# Mutational analysis of a minibinder against an HTH marR-type domain-containing protein

The target was an HTH marR-type domain-containing protein from Chloroflexota.

Target sequence: MSSDSTSFSESSRRAFGQIIHLSMRNFWHFTREQGLSMAQIIALRQLYHQGEAGGCSVSHIGERLGVTNAAVSQSLDKLVHQGLVERKENPHDRRSKQISLTLEGEKMLKKSMRVQRSWIDELSTKLSVEEQAQIESAFRLLSKKINEME

Starting binder sequence: EDFEEFFDEFFISLMKLARKISKSKSKKTREELEKMAREVFQEFFDFGEEPDPEQVEYFAEFLEEIYELEKNQ

All structures and binding outcomes described here were computed predictions, and none was measured experimentally.

## 1. Asp8Glu/Gln55Arg

In the starting design, which served as the first lead, Asp8 in helix 1 formed a salt bridge with target Arg45, and Gln55 in helix 3 lay against target Trp28. The predicted result was a setback. The mutant could not be placed reliably on the target, leaving it unclear whether the longer acid or the added positive charge was responsible.

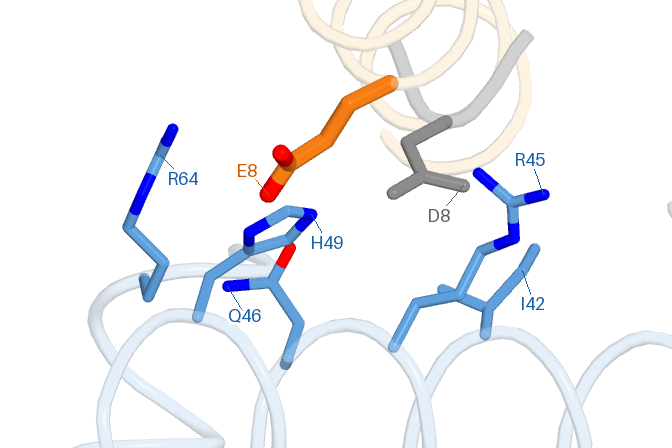
Asp8Glu near target Arg45, Gln46 and His49, with the old side chain in gray, the new one in orange and target residues in blue. Here and below, any dashes link polar atoms that lie close in one sampled model; some don't hold up in repeat predictions, and the text doesn't count them.

## 2. Ile12Lys

Binder Ile12, in helix 1, rested on target Leu65. When lysine replaced it, predicted binding went down. No dependable pose emerged, but this mutation was made alone, and a charged side chain was probably a poor partner for the nonpolar leucine.

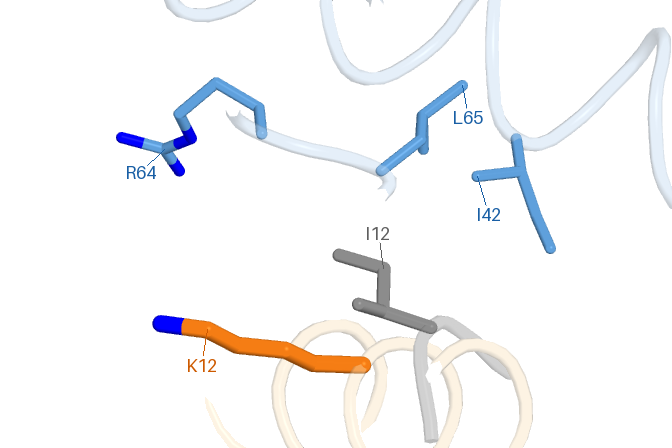
Ile12Lys beside target Ile42, Arg64 and Leu65.

## 3. Ile12Trp/Phe41Ser

This mutant enlarged the binder residue facing target Leu65 and removed the ring of Phe41, in helix 2, which touched target His21. Computed affinity decreased relative to the current lead. The binding mode was uncertain; crowding by tryptophan and loss of the phenylalanine's packing were both plausible causes.

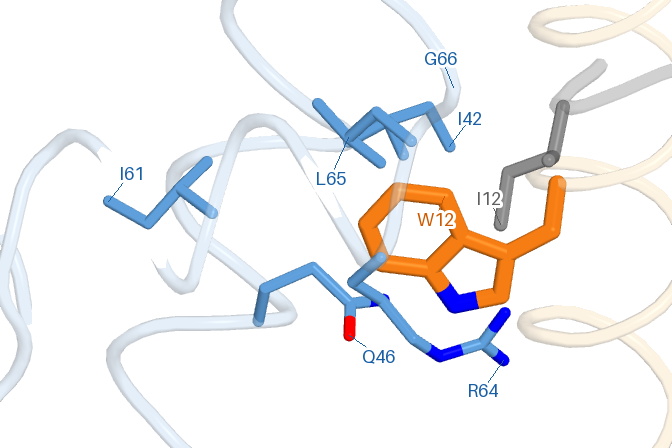
Ile12Trp, laid onto the earlier design's pose, near target Ile42, Arg64 and Leu65.

## 4. Glu4Gln/Gln55His

Binder Glu4, in helix 1, formed a salt bridge with target Arg117, a backbone hydrogen bond to Arg45 and a contact with Met113. Binder Gln55 touched target Trp28. After both mutations, predicted affinity was roughly at parity with the current lead, which was retained. Although the mutant's contacts were unresolved, the result suggested that the charge at position 4 might be dispensable.

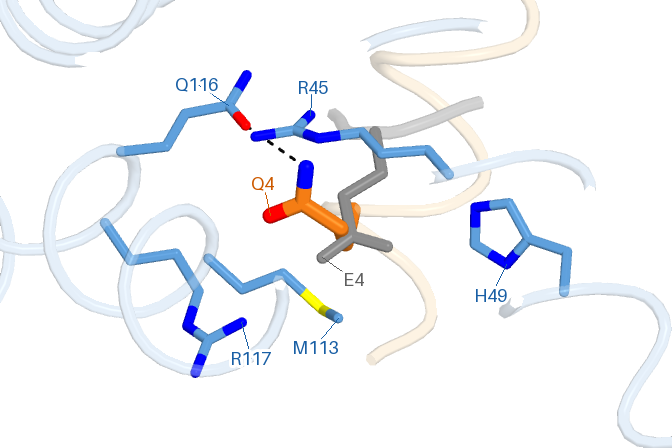
Glu4Gln among target Arg45, Met113 and Arg117.

## 5. Asp8Glu/Tyr58Met

The binder acid paired with target Arg45 was lengthened again, and methionine replaced Tyr58, in helix 3, which lay against target Trp28 and Met38. The prediction was for reduced binding. Without a trustworthy pose, loss of the aromatic ring could not be separated from the change at position 8.

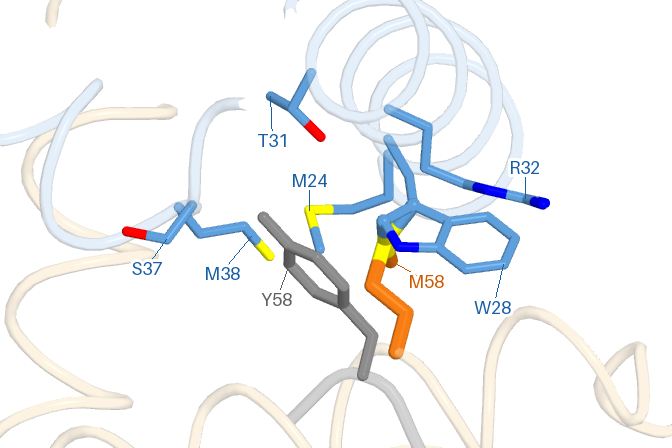
Tyr58Met near target Trp28, Arg32 and Met38.

## 6. Ile12Asp/Leu69Tyr

Binder Ile12 contacted target Leu65, while Leu69, late in helix 3, contacted target Ala71 and Gln74. On balance, predicted binding was poorer, and the complex was ill defined. A carboxylate against leucine would fit the earlier losses at position 12, although the bulkier tyrosine may also have contributed.

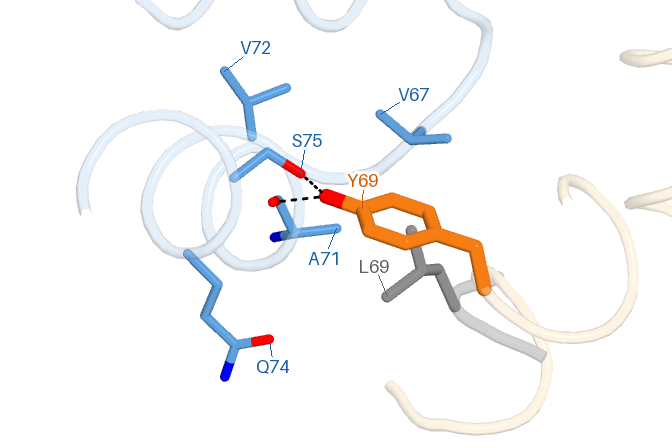
Leu69Tyr near target Val67, Ala71 and Gln74.

## 7. Asp8Tyr/Glu65Leu

These mutations removed the acids of binder Asp8, which paired with target Arg45, and binder Glu65, in helix 3, which hydrogen-bonded to target Ser37. The computed outcome was a setback. No reliable arrangement was found, but tyrosine could not have kept the salt bridge, nor leucine the side-chain hydrogen bond.

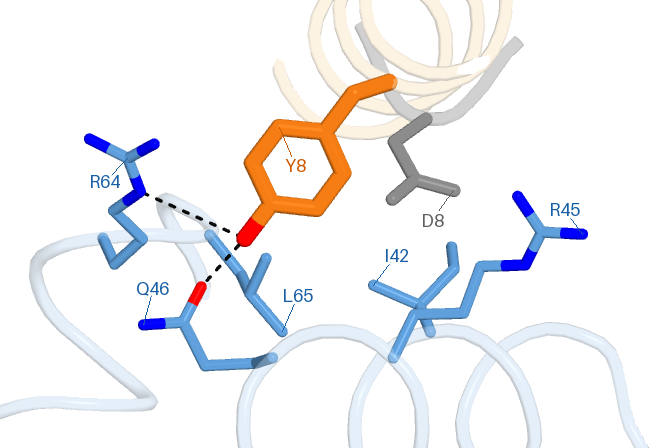
Asp8Tyr near target Ile42, Arg45 and Gln46.

## 8. Asp8Tyr/Gln73Leu

Tyrosine again replaced the binder's partner for target Arg45, this time with a mutation of the terminal Gln73, which touched target Ala70. With this pair applied, predicted binding fell, and the binder's placement was uncertain. The two mutants sharing Asp8Tyr pointed to the lost salt bridge, though neither isolated it.

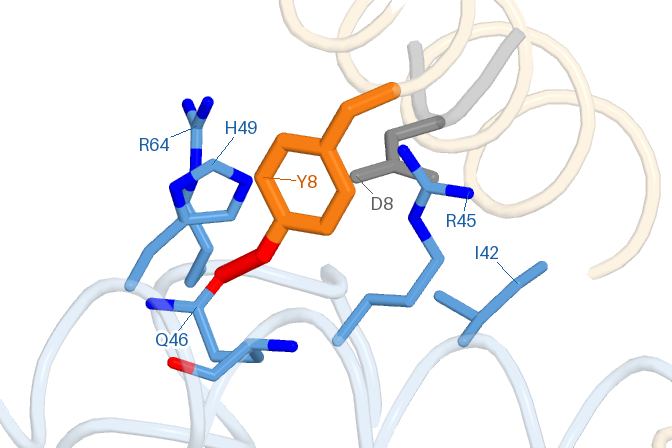
Asp8Tyr with target Arg45, His49 and Arg64.

## 9. Gln55Val/Glu65Thr

Both positions lay in binder helix 3, where Gln55 met target Trp28 and Glu65 bonded to target Ser37. Modelled affinity was lower than that of the current lead, with no secure pose. Valine and threonine are short, branch at the β-carbon and favor helices only weakly, so either reach or helix stability may have suffered.

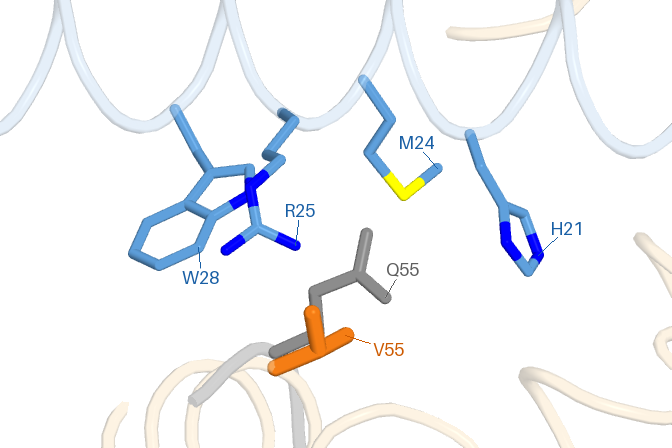
Gln55Val, laid onto the earlier design's pose, near target His21, Met24 and Trp28.

## 10. Phe3Ile/Asp8Glu/Glu70Gln

In helix 1, binder Phe3 touched target Ile19 and Asp8 paired with target Arg45. Binder Glu70, in helix 3, lay against target Val67 and Thr68, hydrogen-bonding to the threonine's side chain and backbone. After these mutations, the binder showed a predicted loss in affinity. Its orientation was unresolved, and no single cause could be assigned.

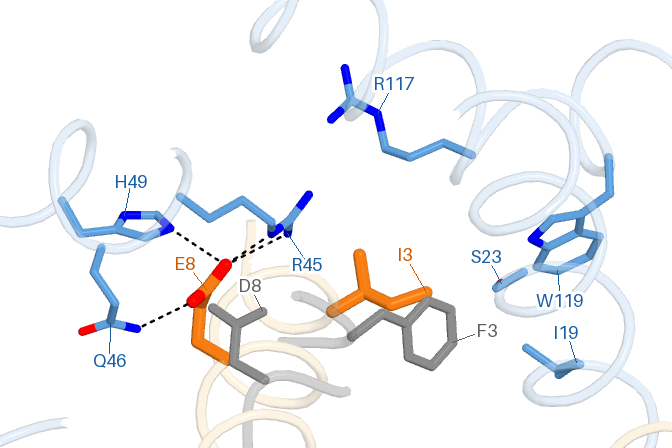
Asp8Glu and Phe3Ile with target Ile19, Ser23 and Arg45.

## 11. Asp8Glu/Tyr58Asn

The longer acid opposite target Arg45 was combined with a small amide in place of binder Tyr58, the neighbor of target Trp28 and Met38. The prediction was weaker binding, without a credible pose. Every mutant containing Asp8Glu had so far fared worse, suggesting that the salt bridge was sensitive to side-chain length. The starting design remained the current lead.

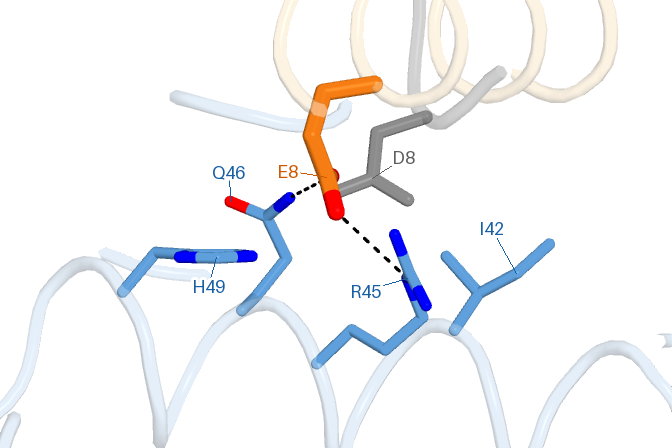
Asp8Glu near target Ile42, Arg45 and Gln46.

## 12. Lys16Arg/Glu49Val/Tyr58Asp

Binder Lys16, in helix 1, touched target Gly66. Glu49, in the loop before helix 3, lay on target Gly17 and His21, and Tyr58 on target Trp28 and Met38. Overall, predicted binding improved, and this mutant became the current lead.

Arg16 kept the Gly66 contact and added a hydrogen bond to the backbone of target Arg64. Val49 retained only Gly17. Asp58 gave up Met38 but stayed against Trp28 and formed a salt bridge with target Arg32, while binder Gln55 lost its Trp28 contact. The new polar interactions offered a likely explanation, since neither methionine nor asparagine at position 58 could have supplied that charge, but no mutation was tested alone.

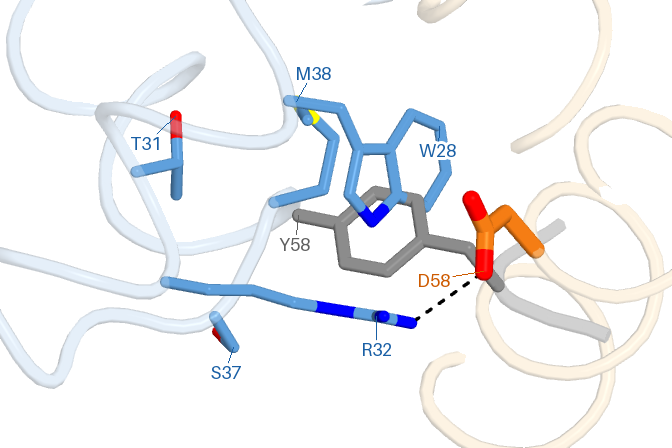
Tyr58Asp near target Trp28, Arg32 and Met38.

## 13. Phe7Gln/Glu68Asp

Binder Phe7, in helix 1, packed against target Ile20, Ser23, Met24 and Gln116, whereas Glu68, in helix 3, had no persistent target contact. The prediction was a large setback, and no stable binding mode was identified. An amide may have filled the largely nonpolar site poorly, or aspartate may have weakened helix 3.

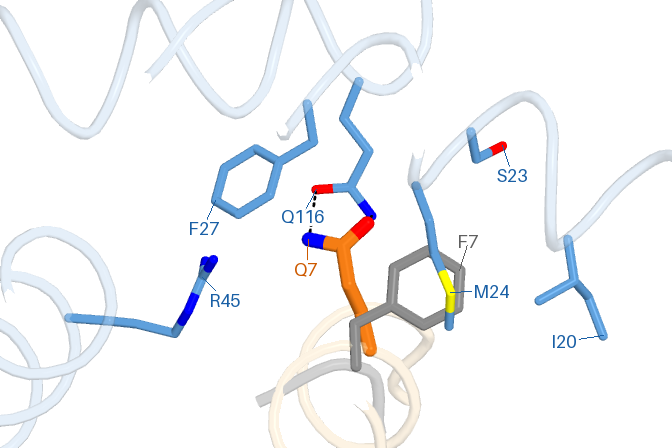
Phe7Gln among target Ile20, Ser23, Met24 and Gln116.

## 14. Phe7Gln/Phe11Leu/Phe41Tyr

The mutation of binder Phe7 was repeated alongside one at Phe11, which sat a helical turn away against target Met24, Phe27, Trp28, Met38 and Ile42. Binder Phe41 only grazed target Ile20, His21 and Met24. With these applied, predicted binding stayed about flat, and the lead was unchanged.

Gln7 touched Met24 and hydrogen-bonded to Gln116, Leu11 kept Trp28, Met38 and Ile42, and Tyr41 brushed Met24. Binder Phe6 newly reached target Ile20, and binder Glu65 reached target Ala39. These contacts may have offset the lost aromatic packing, making glutamine at position 7 tolerable in this setting.

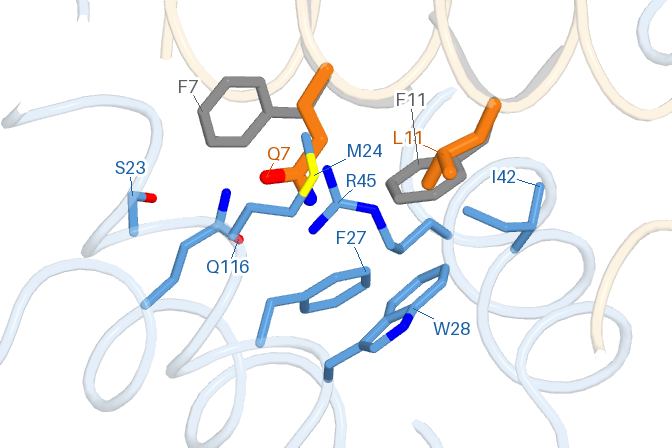
Phe11Leu and Phe7Gln near target Met24, Phe27, Trp28, Ile42 and Gln116.

## 15. Phe41Tyr/Gln73Asn

Binder Phe41 lay at the margin of target Ile20, His21 and Met24, and Gln73 touched target Ala70. Predicted affinity increased over the current lead, and both mutations were carried forward. Tyr41 made only glancing contact with Ile20 and Met24, and Asn73 stayed on Ala70, so the contacts did not explain the gain.

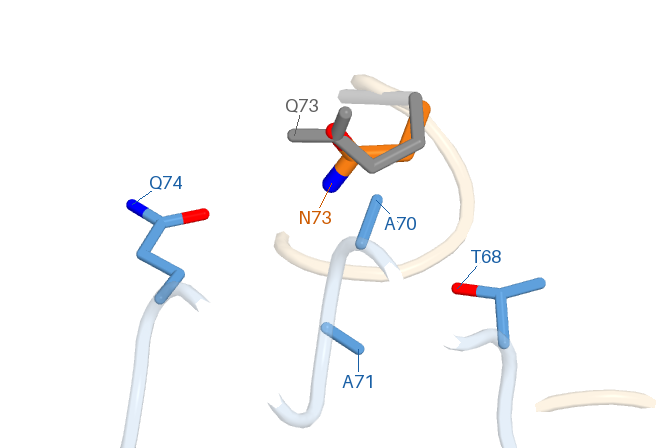
Gln73Asn near target Thr68, Ala70 and Ala71.

## 16. Gln55Leu/Phe59Met

In the current lead, Gln55 hydrogen-bonded to target His21, and Phe59, a turn further along helix 3, lay on target Met24 and Trp28. After these mutations, the binder showed a predicted gain in affinity and became the new lead.

Leu55 packed against Met24 and Trp28, while Met59 kept only Trp28. Binder Asp52 gained packing and a backbone hydrogen bond with target His21, and binder Met15 gained contact with target Val67. Leucine, longer and more helix-favoring than valine and less polar than arginine or histidine, plausibly suited this hydrophobic patch, although its effect could not be separated from that of Met59.

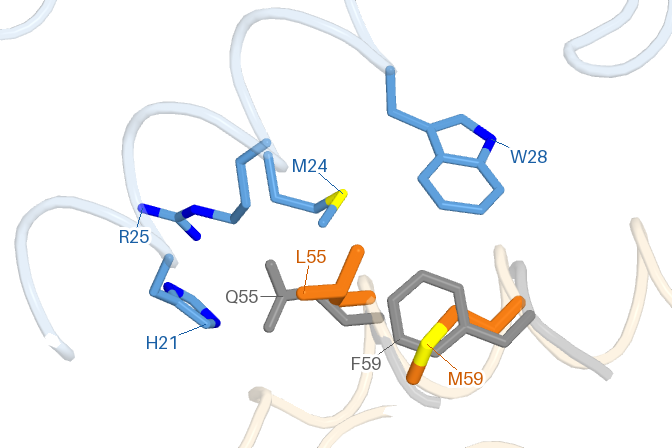
Gln55Leu and Phe59Met beside target His21, Met24, Arg25 and Trp28.

## 17. Phe7Gln/Asp8Glu/Phe11Leu

All three positions were in binder helix 1. Phe7 contacted target Ile20, Ser23 and Met24, Asp8 paired with target Arg45, and Phe11 spanned target Met24, Phe27, Trp28, Met38 and Ile42. The prediction was sharply reduced binding, with no reliable pose, and the lead was kept. Because Phe7Gln/Phe11Leu had been tolerated in mutant 14, suspicion fell on Asp8Glu, though the intervening changes to the lead could also have mattered.

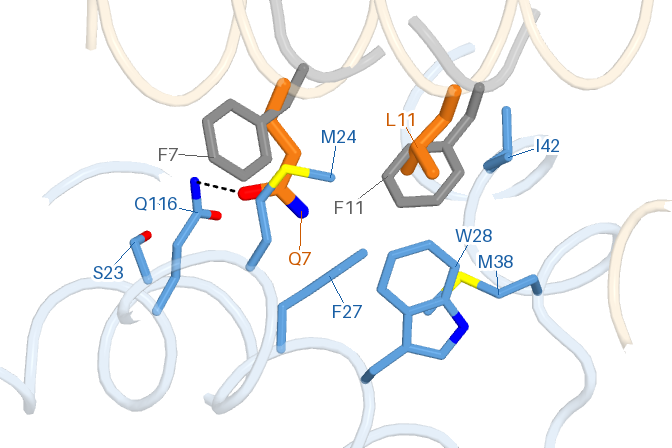
Phe11Leu and Phe7Gln near target Ser23, Met24, Phe27, Met38 and Ile42.

## 18. Ala18Gly

Binder Ala18, in helix 1, made no lasting contact with the target. The net result was improved predicted binding, and the mutation was adopted. Gly18 also stayed clear of the target. Elsewhere, binder Met15 gained target Ile42, binder Glu65 gained packing and a hydrogen bond to the backbone of target Ala39, and binder Arg19 lost its packing on target Val67. Glycine usually destabilizes helices, but removing the methyl group may have let the binder settle slightly differently.

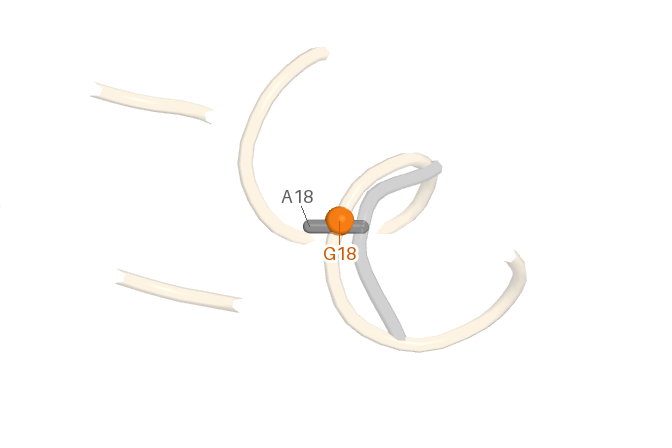
Ala18Gly, with no target residue close enough to be drawn.

## The resulting design and the preferences of the target

The best design carried Lys16Arg/Ala18Gly/Phe41Tyr/Glu49Val/Gln55Leu/Tyr58Asp/Phe59Met/Gln73Asn. It was predicted to bind far better than the starting design, and its interface was modelled with confidence.

Final binder sequence: EDFEEFFDEFFISLMRLGRKISKSKSKKTREELEKMAREVYQEFFDFGVEPDPELVEDMAEFLEEIYELEKNN

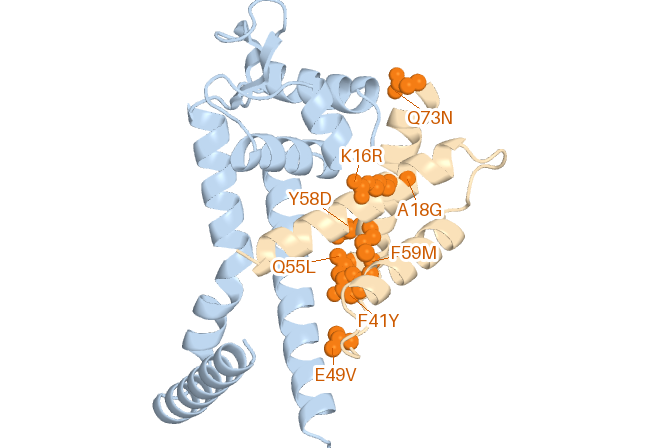
The whole final complex, with the target in pale blue, the binder in pale orange and the side chains that differ from the start as orange spheres.

The predictions favored a hydrophobic center. In binder helix 1, Phe7 and Phe11 covered the target surface formed by Ile20, Met24, Phe27, Trp28, Met38 and Ile42, while the aliphatic Ile12 and Met15 met target Leu65. In helix 3, Leu55, Met59 and Phe62 gathered around target Trp28. The nonpolar loop residues Phe45, Phe47 and Val49 extended this surface toward target Gly17 and Ile20.

Around that center, the favored design set acids against target arginines: Asp8 with Arg45, Asp58 with Arg32, Asp52 and Glu54 with Arg25, Glu9 with Arg64, and the possibly dispensable Glu4 with Arg117. Binder Arg16 and Arg19 hydrogen-bonded to the target backbone at Arg64 and Gly66, and binder Glu65 and Glu70 bonded to target Ser37 and Thr68. The small Gly18 was favored, apparently for an indirect effect.

The predictions argued against a charged residue at binder position 12, most directly lysine. Less firmly, because the mutations came in combinations, they disfavored tryptophan at 12, glutamate or tyrosine in place of Asp8, loss of the acid at 65, and arginine or valine at 55. Glutamine at position 7 was tolerated in only one combination, leaving phenylalanine the safer choice.